# Antibody variants against Staphylothermus marinus riboflavin kinase

The target was riboflavin kinase from Staphylothermus marinus: MPIKLKGKIVSGLGVGAKYVQLYRGVFNKYLGIDPYPGTLNIDIGQDFFIYTKKLKAKIIPPPRKGLGCVLAYPGILMGIKIYVIKPCITNHGRNILEIISDKNLRKTLNLKDNDIVEIIIYDEEDYSYI

The starting antibody Fv, with heavy (H:) and light (L:) chains each numbered sequentially, was: VH: QVQLVQSGAEVKKPGSSVKVSCKASGGSFSDYFIHWVRQAPGQGLEWMGIILPLIDATYYNQRFKGRVTITADESTSTAYMELSSLRSEDTAVYYCARDNNPGKLDGRLDVWGQGTLVTVSS VL: DIVMTQTPLSLSVTPGQPASISCRSSQSLLDDGGYSQLHWYLQKPGQSPQLLIYEVSNRASGVPDRFSGSGSGTDFTLKISRVEAEDVGVYYCMQVKDFPHTFGQGTKLEIK

Folding the sequences together gives this model.
Amino acid sequence: MPIKLKGKIVSGLGVGAKYVQLYRGVFNKYLGIDPYPGTLNIDIGQDFFIYTKKLKAKIIPPPRKGLGCVLAYPGILMGIKIYVIKPCITNHGRNILEIISDKNLRKTLNLKDNDIVEIIIYDEEDYSYI
Amino acid sequence: QVQLVQSGAEVKKPGSSVKVSCKASGGSFSDYFIHWVRQAPGQGLEWMGIILPLIDATYYNQRFKGRVTITADESTSTAYMELSSLRSEDTAVYYCARDNNPGKLDGRLDVWGQGTLVTVSS
Amino acid sequence: DIVMTQTPLSLSVTPGQPASISCRSSQSLLDDGGYSQLHWYLQKPGQSPQLLIYEVSNRASGVPDRFSGSGSGTDFTLKISRVEAEDVGVYYCMQVKDFPHTFGQGTKLEIK
Repeated sequence: MPIKLKGKIVSGLGVGAKYVQLYRGVFNKYLGIDPYPGTLNIDIGQDFFIYTKKLKAKIIPPPRKGLGCVLAYPGILMGIKIYVIKPCITNHGRNILEIISDKNLRKTLNLKDNDIVEIIIYDEEDYSYI
Repeated sequence: QVQLVQSGAEVKKPGSSVKVSCKASGGSFSDYFIHWVRQAPGQGLEWMGIILPLIDATYYNQRFKGRVTITADESTSTAYMELSSLRSEDTAVYYCARDNNPGKLDGRLDVWGQGTLVTVSS
Repeated sequence: DIVMTQTPLSLSVTPGQPASISCRSSQSLLDDGGYSQLHWYLQKPGQSPQLLIYEVSNRASGVPDRFSGSGSGTDFTLKISRVEAEDVGVYYCMQVKDFPHTFGQGTKLEIK
């Protein structure tokens, strides 16, 4: 079953664009998108790790020596395909999800800080056929 | 010193499934990538896929067309590889191997299991 | 899939003589940082594979300095300066640039 999560849009520190640019090639190769250079960050109020055993991440190899691999969780936000991204080496206790898309989600969906949104993340069954 | 100990040899009929286990002892398990590699008699090495047990993240070589399933049990520090719809060409030694560092996907496989012979015959 | 091609597939070497094994990839193994993602493994008779050389030229722990690796991009070489009896086995190159990871066909080294 898909997992539905509600969260509040928050500002990042501006470093999401740099990370997306560093990983642009591998995101294109393994996710099939040309990502908008930035992340939409949402605070879900709980540790995302509690869901990860039920979800099927795509493993994205690092783009170069010294960088880590990335886990990408496919989902939908207001009809738009998204990915929640996490480093393969992760610290538990993180409530902030970083979301990428081929679209500027704030502009496309007219989203602002503190707006509440719901994302749908595909479960293990939906992903296992790929 | 970490060791990977695999389950014993198996003889299977075509069309059946096999599940090989790989138990880690003497070291950490859940945050290391575990790779599966097979070797048909007299042949080279073939990479089958990986798992990161901590979160059950997997990637499979598409050559197996969804016949391979890799799982892990953190409580027993054991990884499993299941191959279904067995054919005679699946006769091989199946190895598990651990990547070199926690959370690293370097393909530096410095610890290997002893191998599990799976023979597929009628 | 990146195809890895080893040459020769078999070697017979007199003890004390050098050996050289070639590995070629169908695509560049250079990552965005300019490092080639290529490892070498040795499988001694009756044993599991063991890591020999990682990232083209770095010897794994316990590997004697008579083993050396070189190359970049698509062409790689493993050299043994003086072959010893313990070096018998099958040598595999492995690319880890892309999924699926792929091995060369192997090069069997024998003492003559």

All structures and binding effects were predicted from computer models of the interface, not measured.

## H:P53K/L:Y35Q

Our first design, H:P53K/L:Y35Q, was predicted to lose much of its affinity. In the starting antibody, the backbone of H:P53 hydrogen-bonded to target K53, and L:Y35 lay against target K65. The variant could not be placed reliably, so we could not tell which substitution mattered. The start remained the parent sequence, the best so far and the basis for the next comparison.

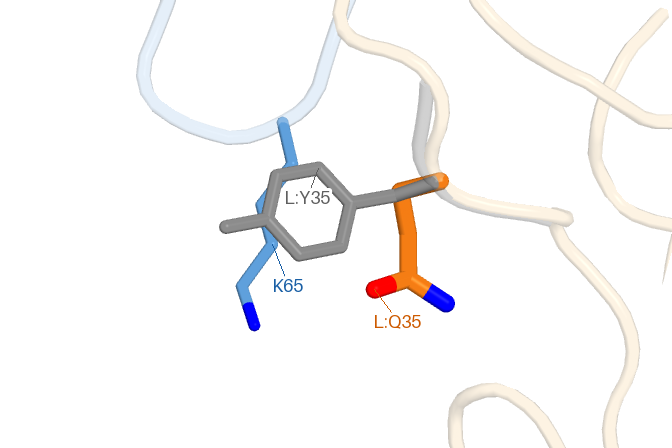
L:Y35Q beside target K65, with the old side chain in gray, the new one in orange and the target in blue. In every panel, a dashed line is a polar contact in that particular model; a bond that most other predictions lack is treated as absent in the text.

## H:L54F/L:F99S

With H:L54F/L:F99S in place, predicted binding fell sharply. H:L54 had only grazed target F49 and K53, whereas L:F99 had rested on target Y30, I59 and P61. Serine may have been too small and polar for that patch, but the pose was uncertain and the substitutions came together.

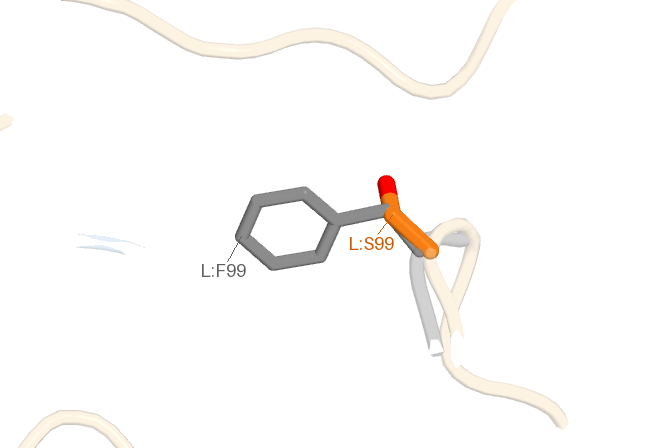
L:F99S, with the old binder overlaid on the new pose and no target residue near enough to draw.

## L:Y35D/L:F99L

The predicted effect of L:Y35D/L:F99L on binding was an improvement. L:D35 still lay against target K65, now offering a negative charge to the lysine. L:L99 kept the backbone hydrogen bond to target Y30 and the packing on P61, while giving up the ring's other contacts. Better charge pairing was a plausible reason, although neither substitution was tested alone. Both entered the parent sequence.

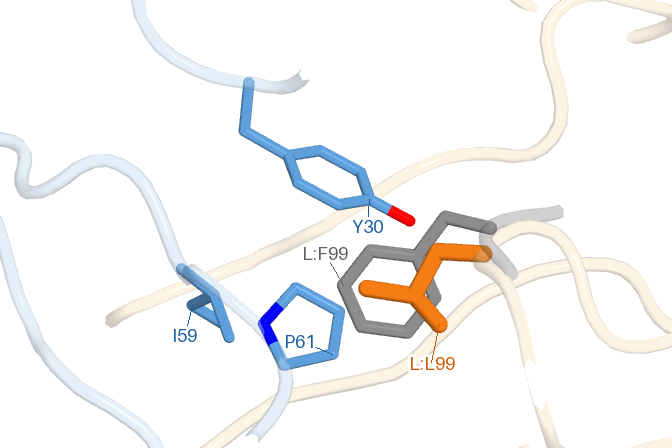
L:F99L with target Y30, I59 and P61.

## L:Q37R

The L:Q37R variant was about equal to the parent sequence in predicted binding. Glutamine had brushed target K65, and arginine merely skimmed P62, R64 and K65. Elsewhere, H:D56 lost a salt bridge to target K53. The position seemed peripheral, and glutamine stayed.

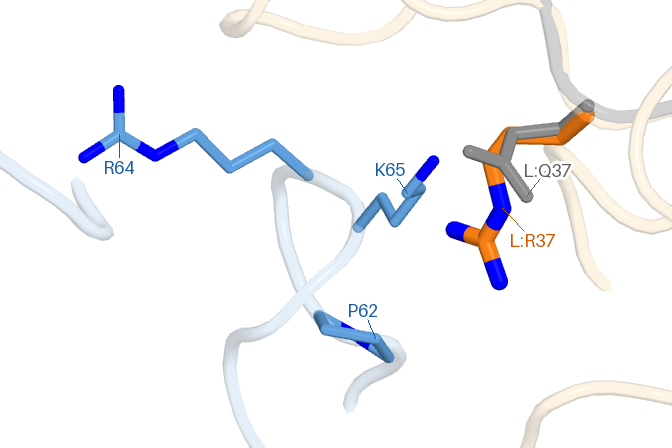
L:Q37R near target P62, R64 and K65.

## H:P102M/L:D98Y

The H:P102M/L:D98Y design was expected to lose a great deal of affinity. H:P102 had scarcely reached target I89, but L:D98 had formed a salt bridge with target K29, which tyrosine could not replace. That may have contributed, though no dependable pose emerged to show it.

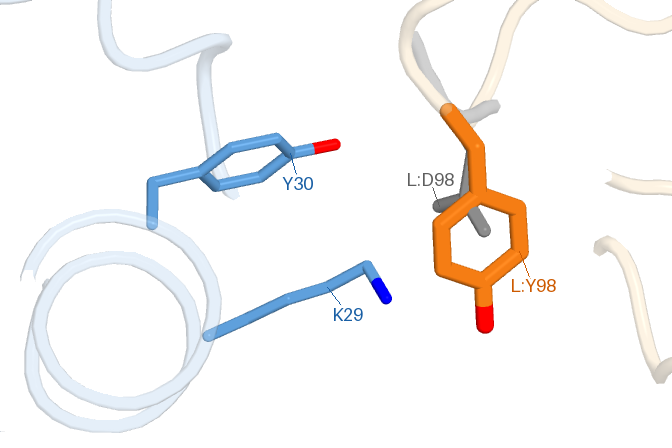
L:D98Y with target K29 and Y30.

## H:F33M/H:G103I

With H:F33M/H:G103I, computed binding dropped steeply. The H:F33 ring had covered target I59, C69 and C88, while H:G103 sat at the edge of C69, C88 and I89. Losing the ring or crowding the glycine site could each have hurt, but the modelled complex was too uncertain to say.

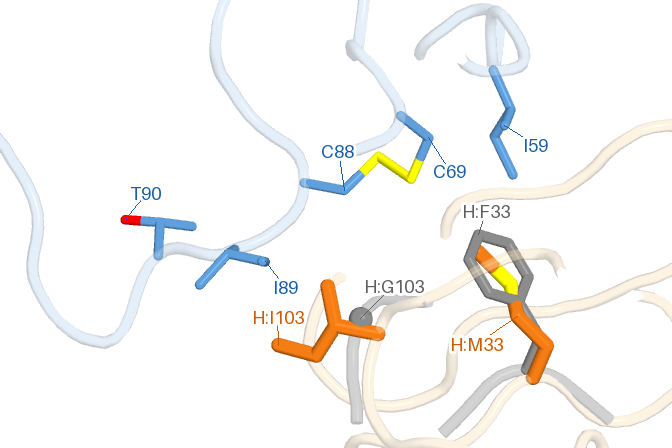
H:F33M/H:G103I among target I59, C69, C88, I89 and T90.

## L:G33Q

The effect of L:G33Q was a large reduction in predicted binding. Glycine had made only glancing contact with target R64, and the variant had no trustworthy pose. Perhaps the loop relied on a backbone shape that glycine adopts more easily than other residues.

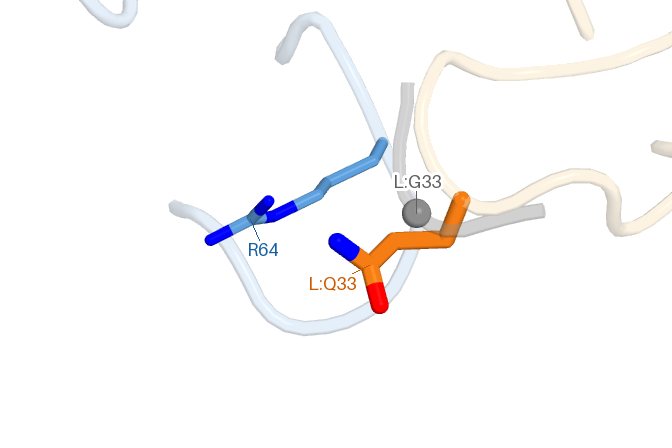
L:G33Q next to target R64.

## H:P102A/L:D98E

The H:P102A/L:D98E variant was essentially no different from the parent sequence in modelled binding. Alanine, like proline, hardly met target I89, and glutamate preserved the salt bridge to target K29. Either acid therefore seemed acceptable there. Some packing was lost elsewhere, and the pair was not kept.

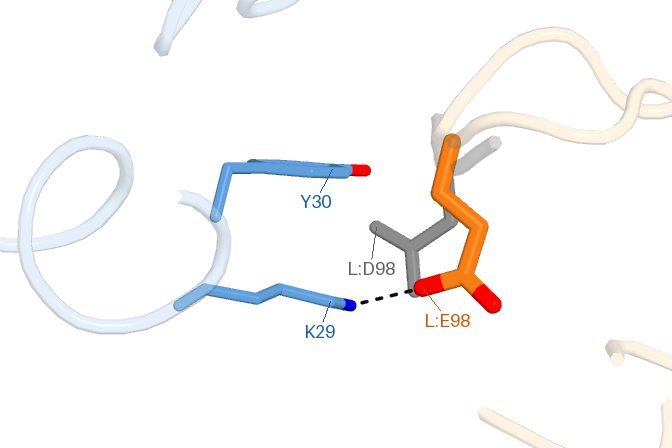
L:D98E with target K29 and Y30.

## L:D32F

The L:D32F variant was predicted to suffer a large loss of affinity. L:D32 had shared a backbone-to-backbone hydrogen bond with target P63 and packed against P63 and R64. An aromatic ring may have been too bulky for that close approach, though without a reliable pose this remained an inference.

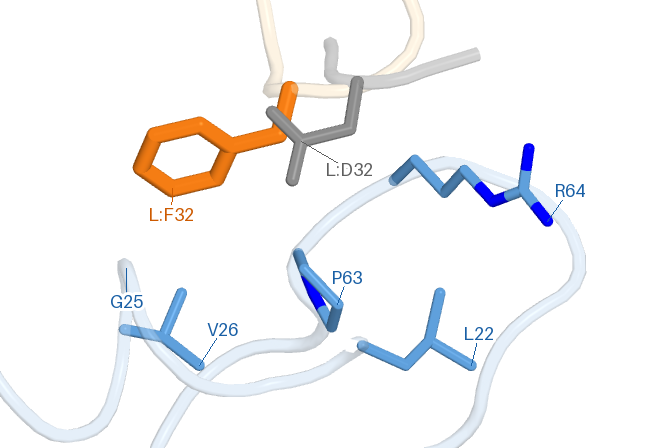
L:D32F with target L22, G25, V26, P63 and R64.

## L:K97L

With L:K97L in place, predicted binding probably fell. Lysine had no persistent target contact, leucine just reached target P61, and H:L54 gained packing on target T90. These contacts did not explain a decline, and lysine stayed.

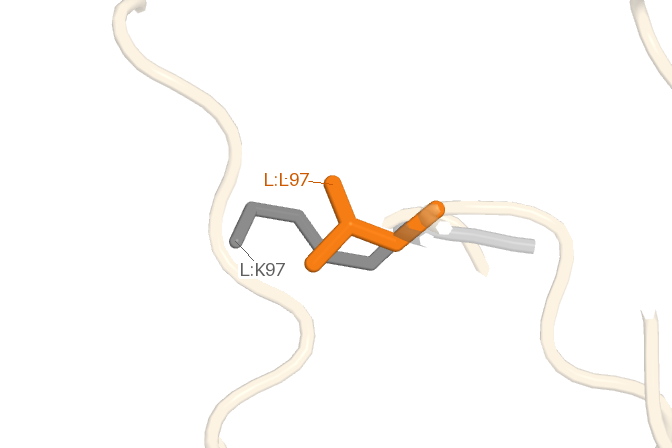
L:K97L, with no target residue close enough to show.

## H:D56W/L:D31W

The computed effect of H:D56W/L:D31W on binding was a reduction. H:W56 still leaned on target K53 but lost the salt bridge. L:W31 spread along target P62 through K65, its hydrogen bond moving from the backbone of K65 to that of P62. H:P53 also lost its hydrogen bond to target K53. Broader packing apparently did not repay the removal of acids from these positively charged surroundings.

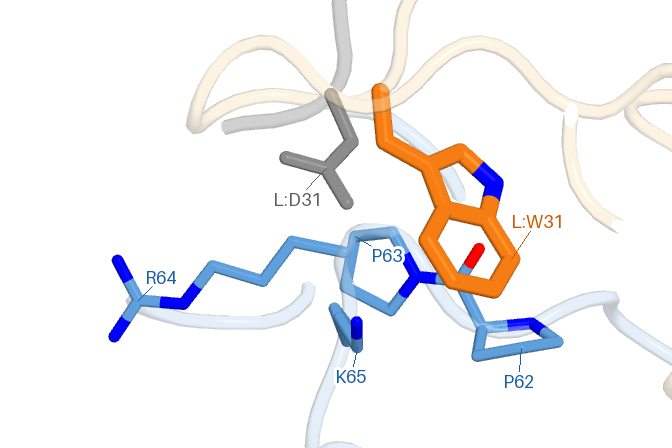
L:D31W along target P62, P63, R64 and K65.

## L:E55W

The L:E55W variant was a slightly stronger predicted binder than the parent sequence. Tryptophan kept the packing on target K65 and gave up the salt bridge, but L:D35 now formed one with that lysine. H:K104 also gained a hydrogen bond to the backbone of target G66. These gains may have just outweighed the losses, which included the bridge from H:D56 to target K53. The substitution was carried forward.

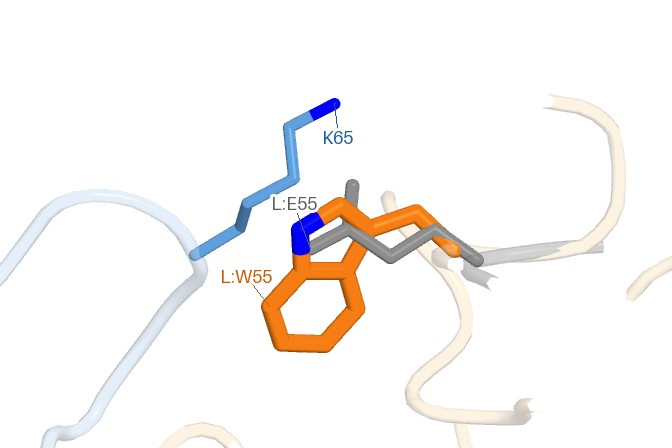
L:E55W beside target K65.

## L:D32I

The L:D32I design was predicted to gain affinity. Isoleucine preserved the backbone hydrogen bond and packing with target P63 and restored packing on R64. Elsewhere, H:L54 regained target F49, and H:D56 its bridge to target K53. A branched aliphatic side chain seemed to fit against the proline and the arginine's hydrocarbon stem where phenylalanine had not. This became the parent sequence.

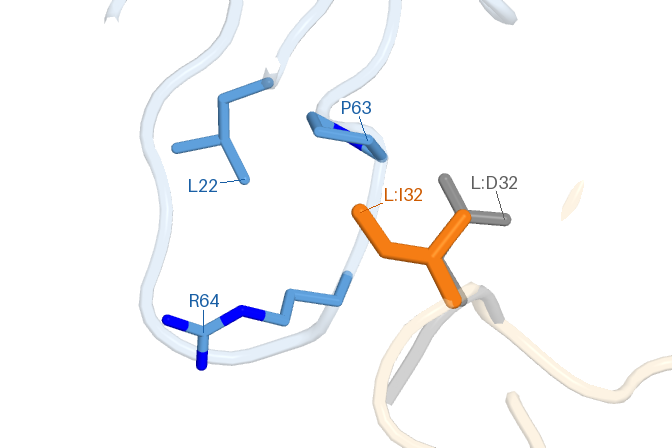
L:D32I with target L22, P63 and R64.

## H:L52F

With H:L52F, modelled binding stayed about level. Leucine had lightly touched target C88, whereas phenylalanine settled on target L71. Nearby contacts grew, but H:K104 lost its bond to target G66 and L:D35 its bridge to target K65. The changes seemed to cancel, and leucine stayed.

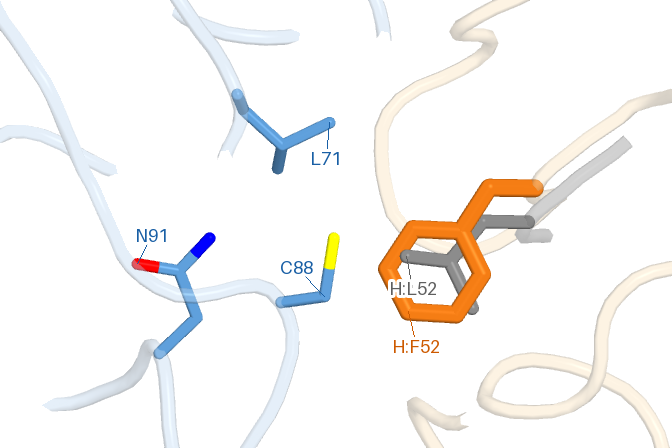
H:L52F near target L71, C88 and N91.

## H:I55Y/L:W55E

Judged against the parent sequence, H:I55Y/L:W55E brought an improvement in predicted binding. H:Y55 retained isoleucine's contacts with target F49, T52 and L71, and added packing and a hydrogen bond with K86. Tyrosine plausibly suited a greasy patch with a polar rim. Meanwhile, the restored L:E55 formed a salt bridge with target K65, so neither substitution could take sole credit. Both were carried forward.

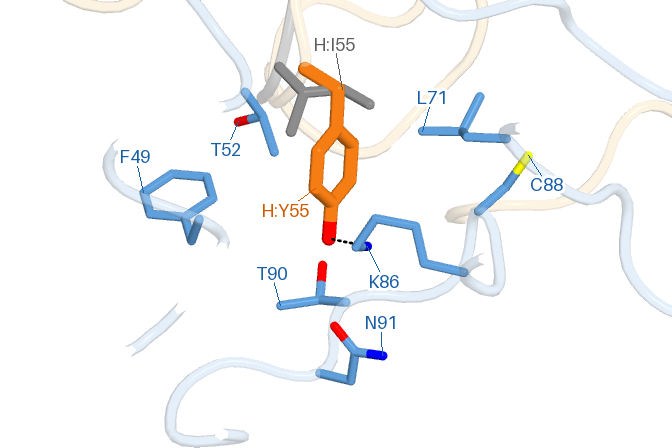
H:I55Y among target residues including F49, T52, L71 and K86.

## H:G103L/L:G33Q

The H:G103L/L:G33Q variant was a far weaker predicted binder than the parent sequence. Leucine, like glycine, only skirted target C69, C88 and I89. Glutamine gained packing and a hydrogen bond with target R64, while heavy-chain contacts with target G66, C88 and T90 were lost. L:G33Q had already fared badly alone, suggesting that loop shape mattered more than the added bond.

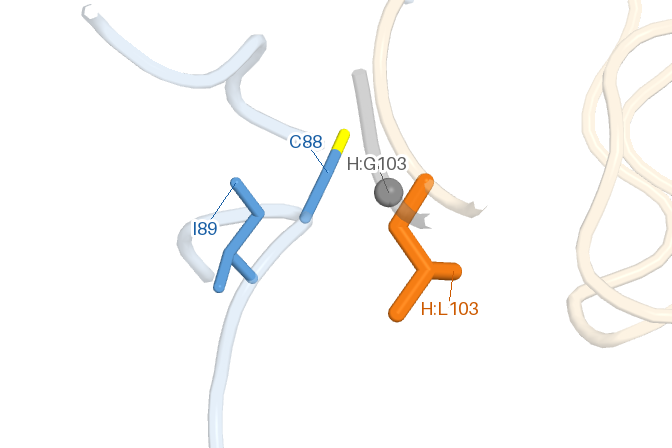
H:G103L beside target C88 and I89.

## L:I32D/L:D98E

The L:I32D/L:D98E design was expected to keep roughly the affinity of the parent sequence. Aspartate held on to target P63 but lost R64, while glutamate added packing to the salt bridge with target K29. That gain may have offset the loss of isoleucine, though other contacts shifted too. The parent sequence was unchanged.

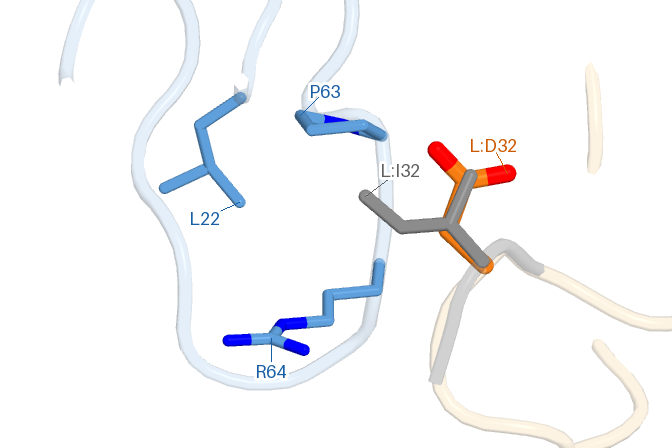
L:I32D with target L22, P63 and R64.

## L:I32G/L:G33Q

With L:I32G/L:G33Q in place, predicted binding fell. L:G32 kept the backbone hydrogen bond to target P63 but had no side chain to lay against P63 or R64. L:Q33 picked up R64, while H:Y55 lost packing on target K86. Moving the glycine one place along the loop apparently could not replace the earlier arrangement.

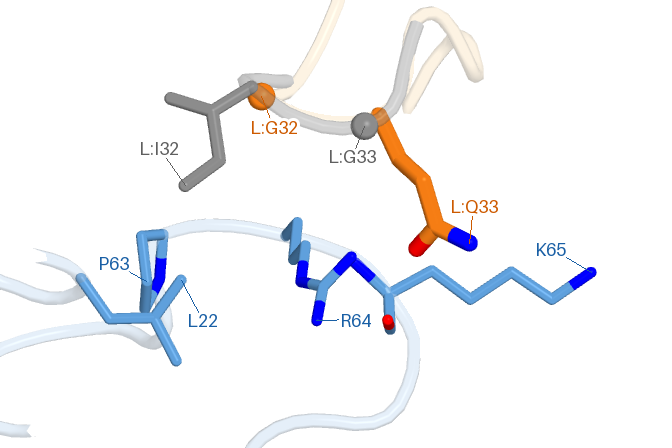
L:I32G/L:G33Q with target L22, P63, R64 and K65.

## H:A57T

The effect of H:A57T was a large reduction in computed binding. Alanine had rested on target I59, and threonine reached target A57 and L71 as well. However, H:L52 lost target C88, and H:K104 its bond to target G66. The branched, polar side chain may have crowded a snug hydrophobic site, although the contacts did not clearly explain so large a drop.

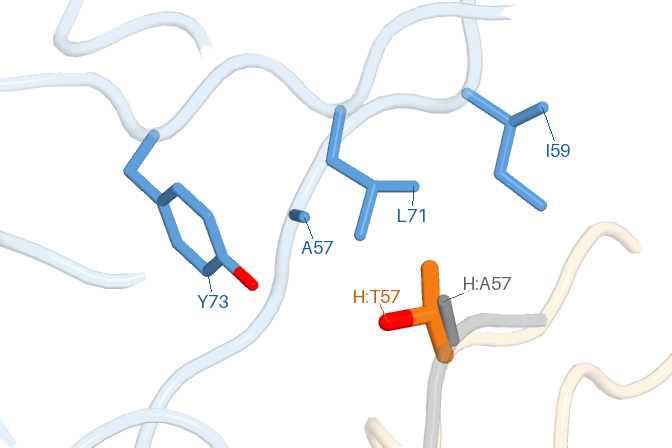
H:A57T with target A57, I59, L71 and Y73.

## H:I55Y/L:D32I/L:Y35D/L:F99L

The best design overall carried H:I55Y/L:D32I/L:Y35D/L:F99L and was predicted to bind far better than the start, with a confidently modelled interface.

Its sequence was: VH: QVQLVQSGAEVKKPGSSVKVSCKASGGSFSDYFIHWVRQAPGQGLEWMGIILPLYDATYYNQRFKGRVTITADESTSTAYMELSSLRSEDTAVYYCARDNNPGKLDGRLDVWGQGTLVTVSS VL: DIVMTQTPLSLSVTPGQPASISCRSSQSLLDIGGDSQLHWYLQKPGQSPQLLIYEVSNRASGVPDRFSGSGSGTDFTLKISRVEAEDVGVYYCMQVKDLPHTFGQGTKLEIK

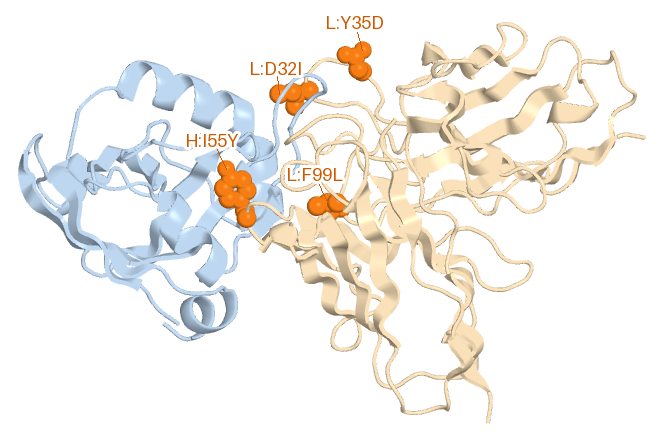
The final complex, with the target in pale blue, the binder in pale orange and side chains that differ from the start as orange spheres.

So what did this target want from a binder? On the heavy chain, the predictions favored hydrophobic cover for target I59, supplied by H:F33, H:I50 and a small H:A57. Next to these, H:Y55 offered a ring to target F49, T52 and L71 and a hydrogen bond to K86. Target K53 was held by the H:P53 backbone and the acid H:E74.

On the light chain, they favored acids facing lysines: L:D35 and L:E55 at target K65, although tryptophan also served in place of L:E55, and either L:D98 or L:E98 at target K29. L:D31 bonded to the backbone of target K65. Medium aliphatic side chains suited the target's prolines, with L:I32 on P63 and L:L99 on P61.

The predictions argued against phenylalanine in place of L:I32, glutamine in place of L:G33 and threonine in place of H:A57. Designs that enlarged H:G103, put serine at light-chain position 99 or traded L:D31, L:D98 or H:D56 for aromatics also fared poorly, though these were only tested in pairs. Matching size and charge appeared to count for more than simply adding contacts.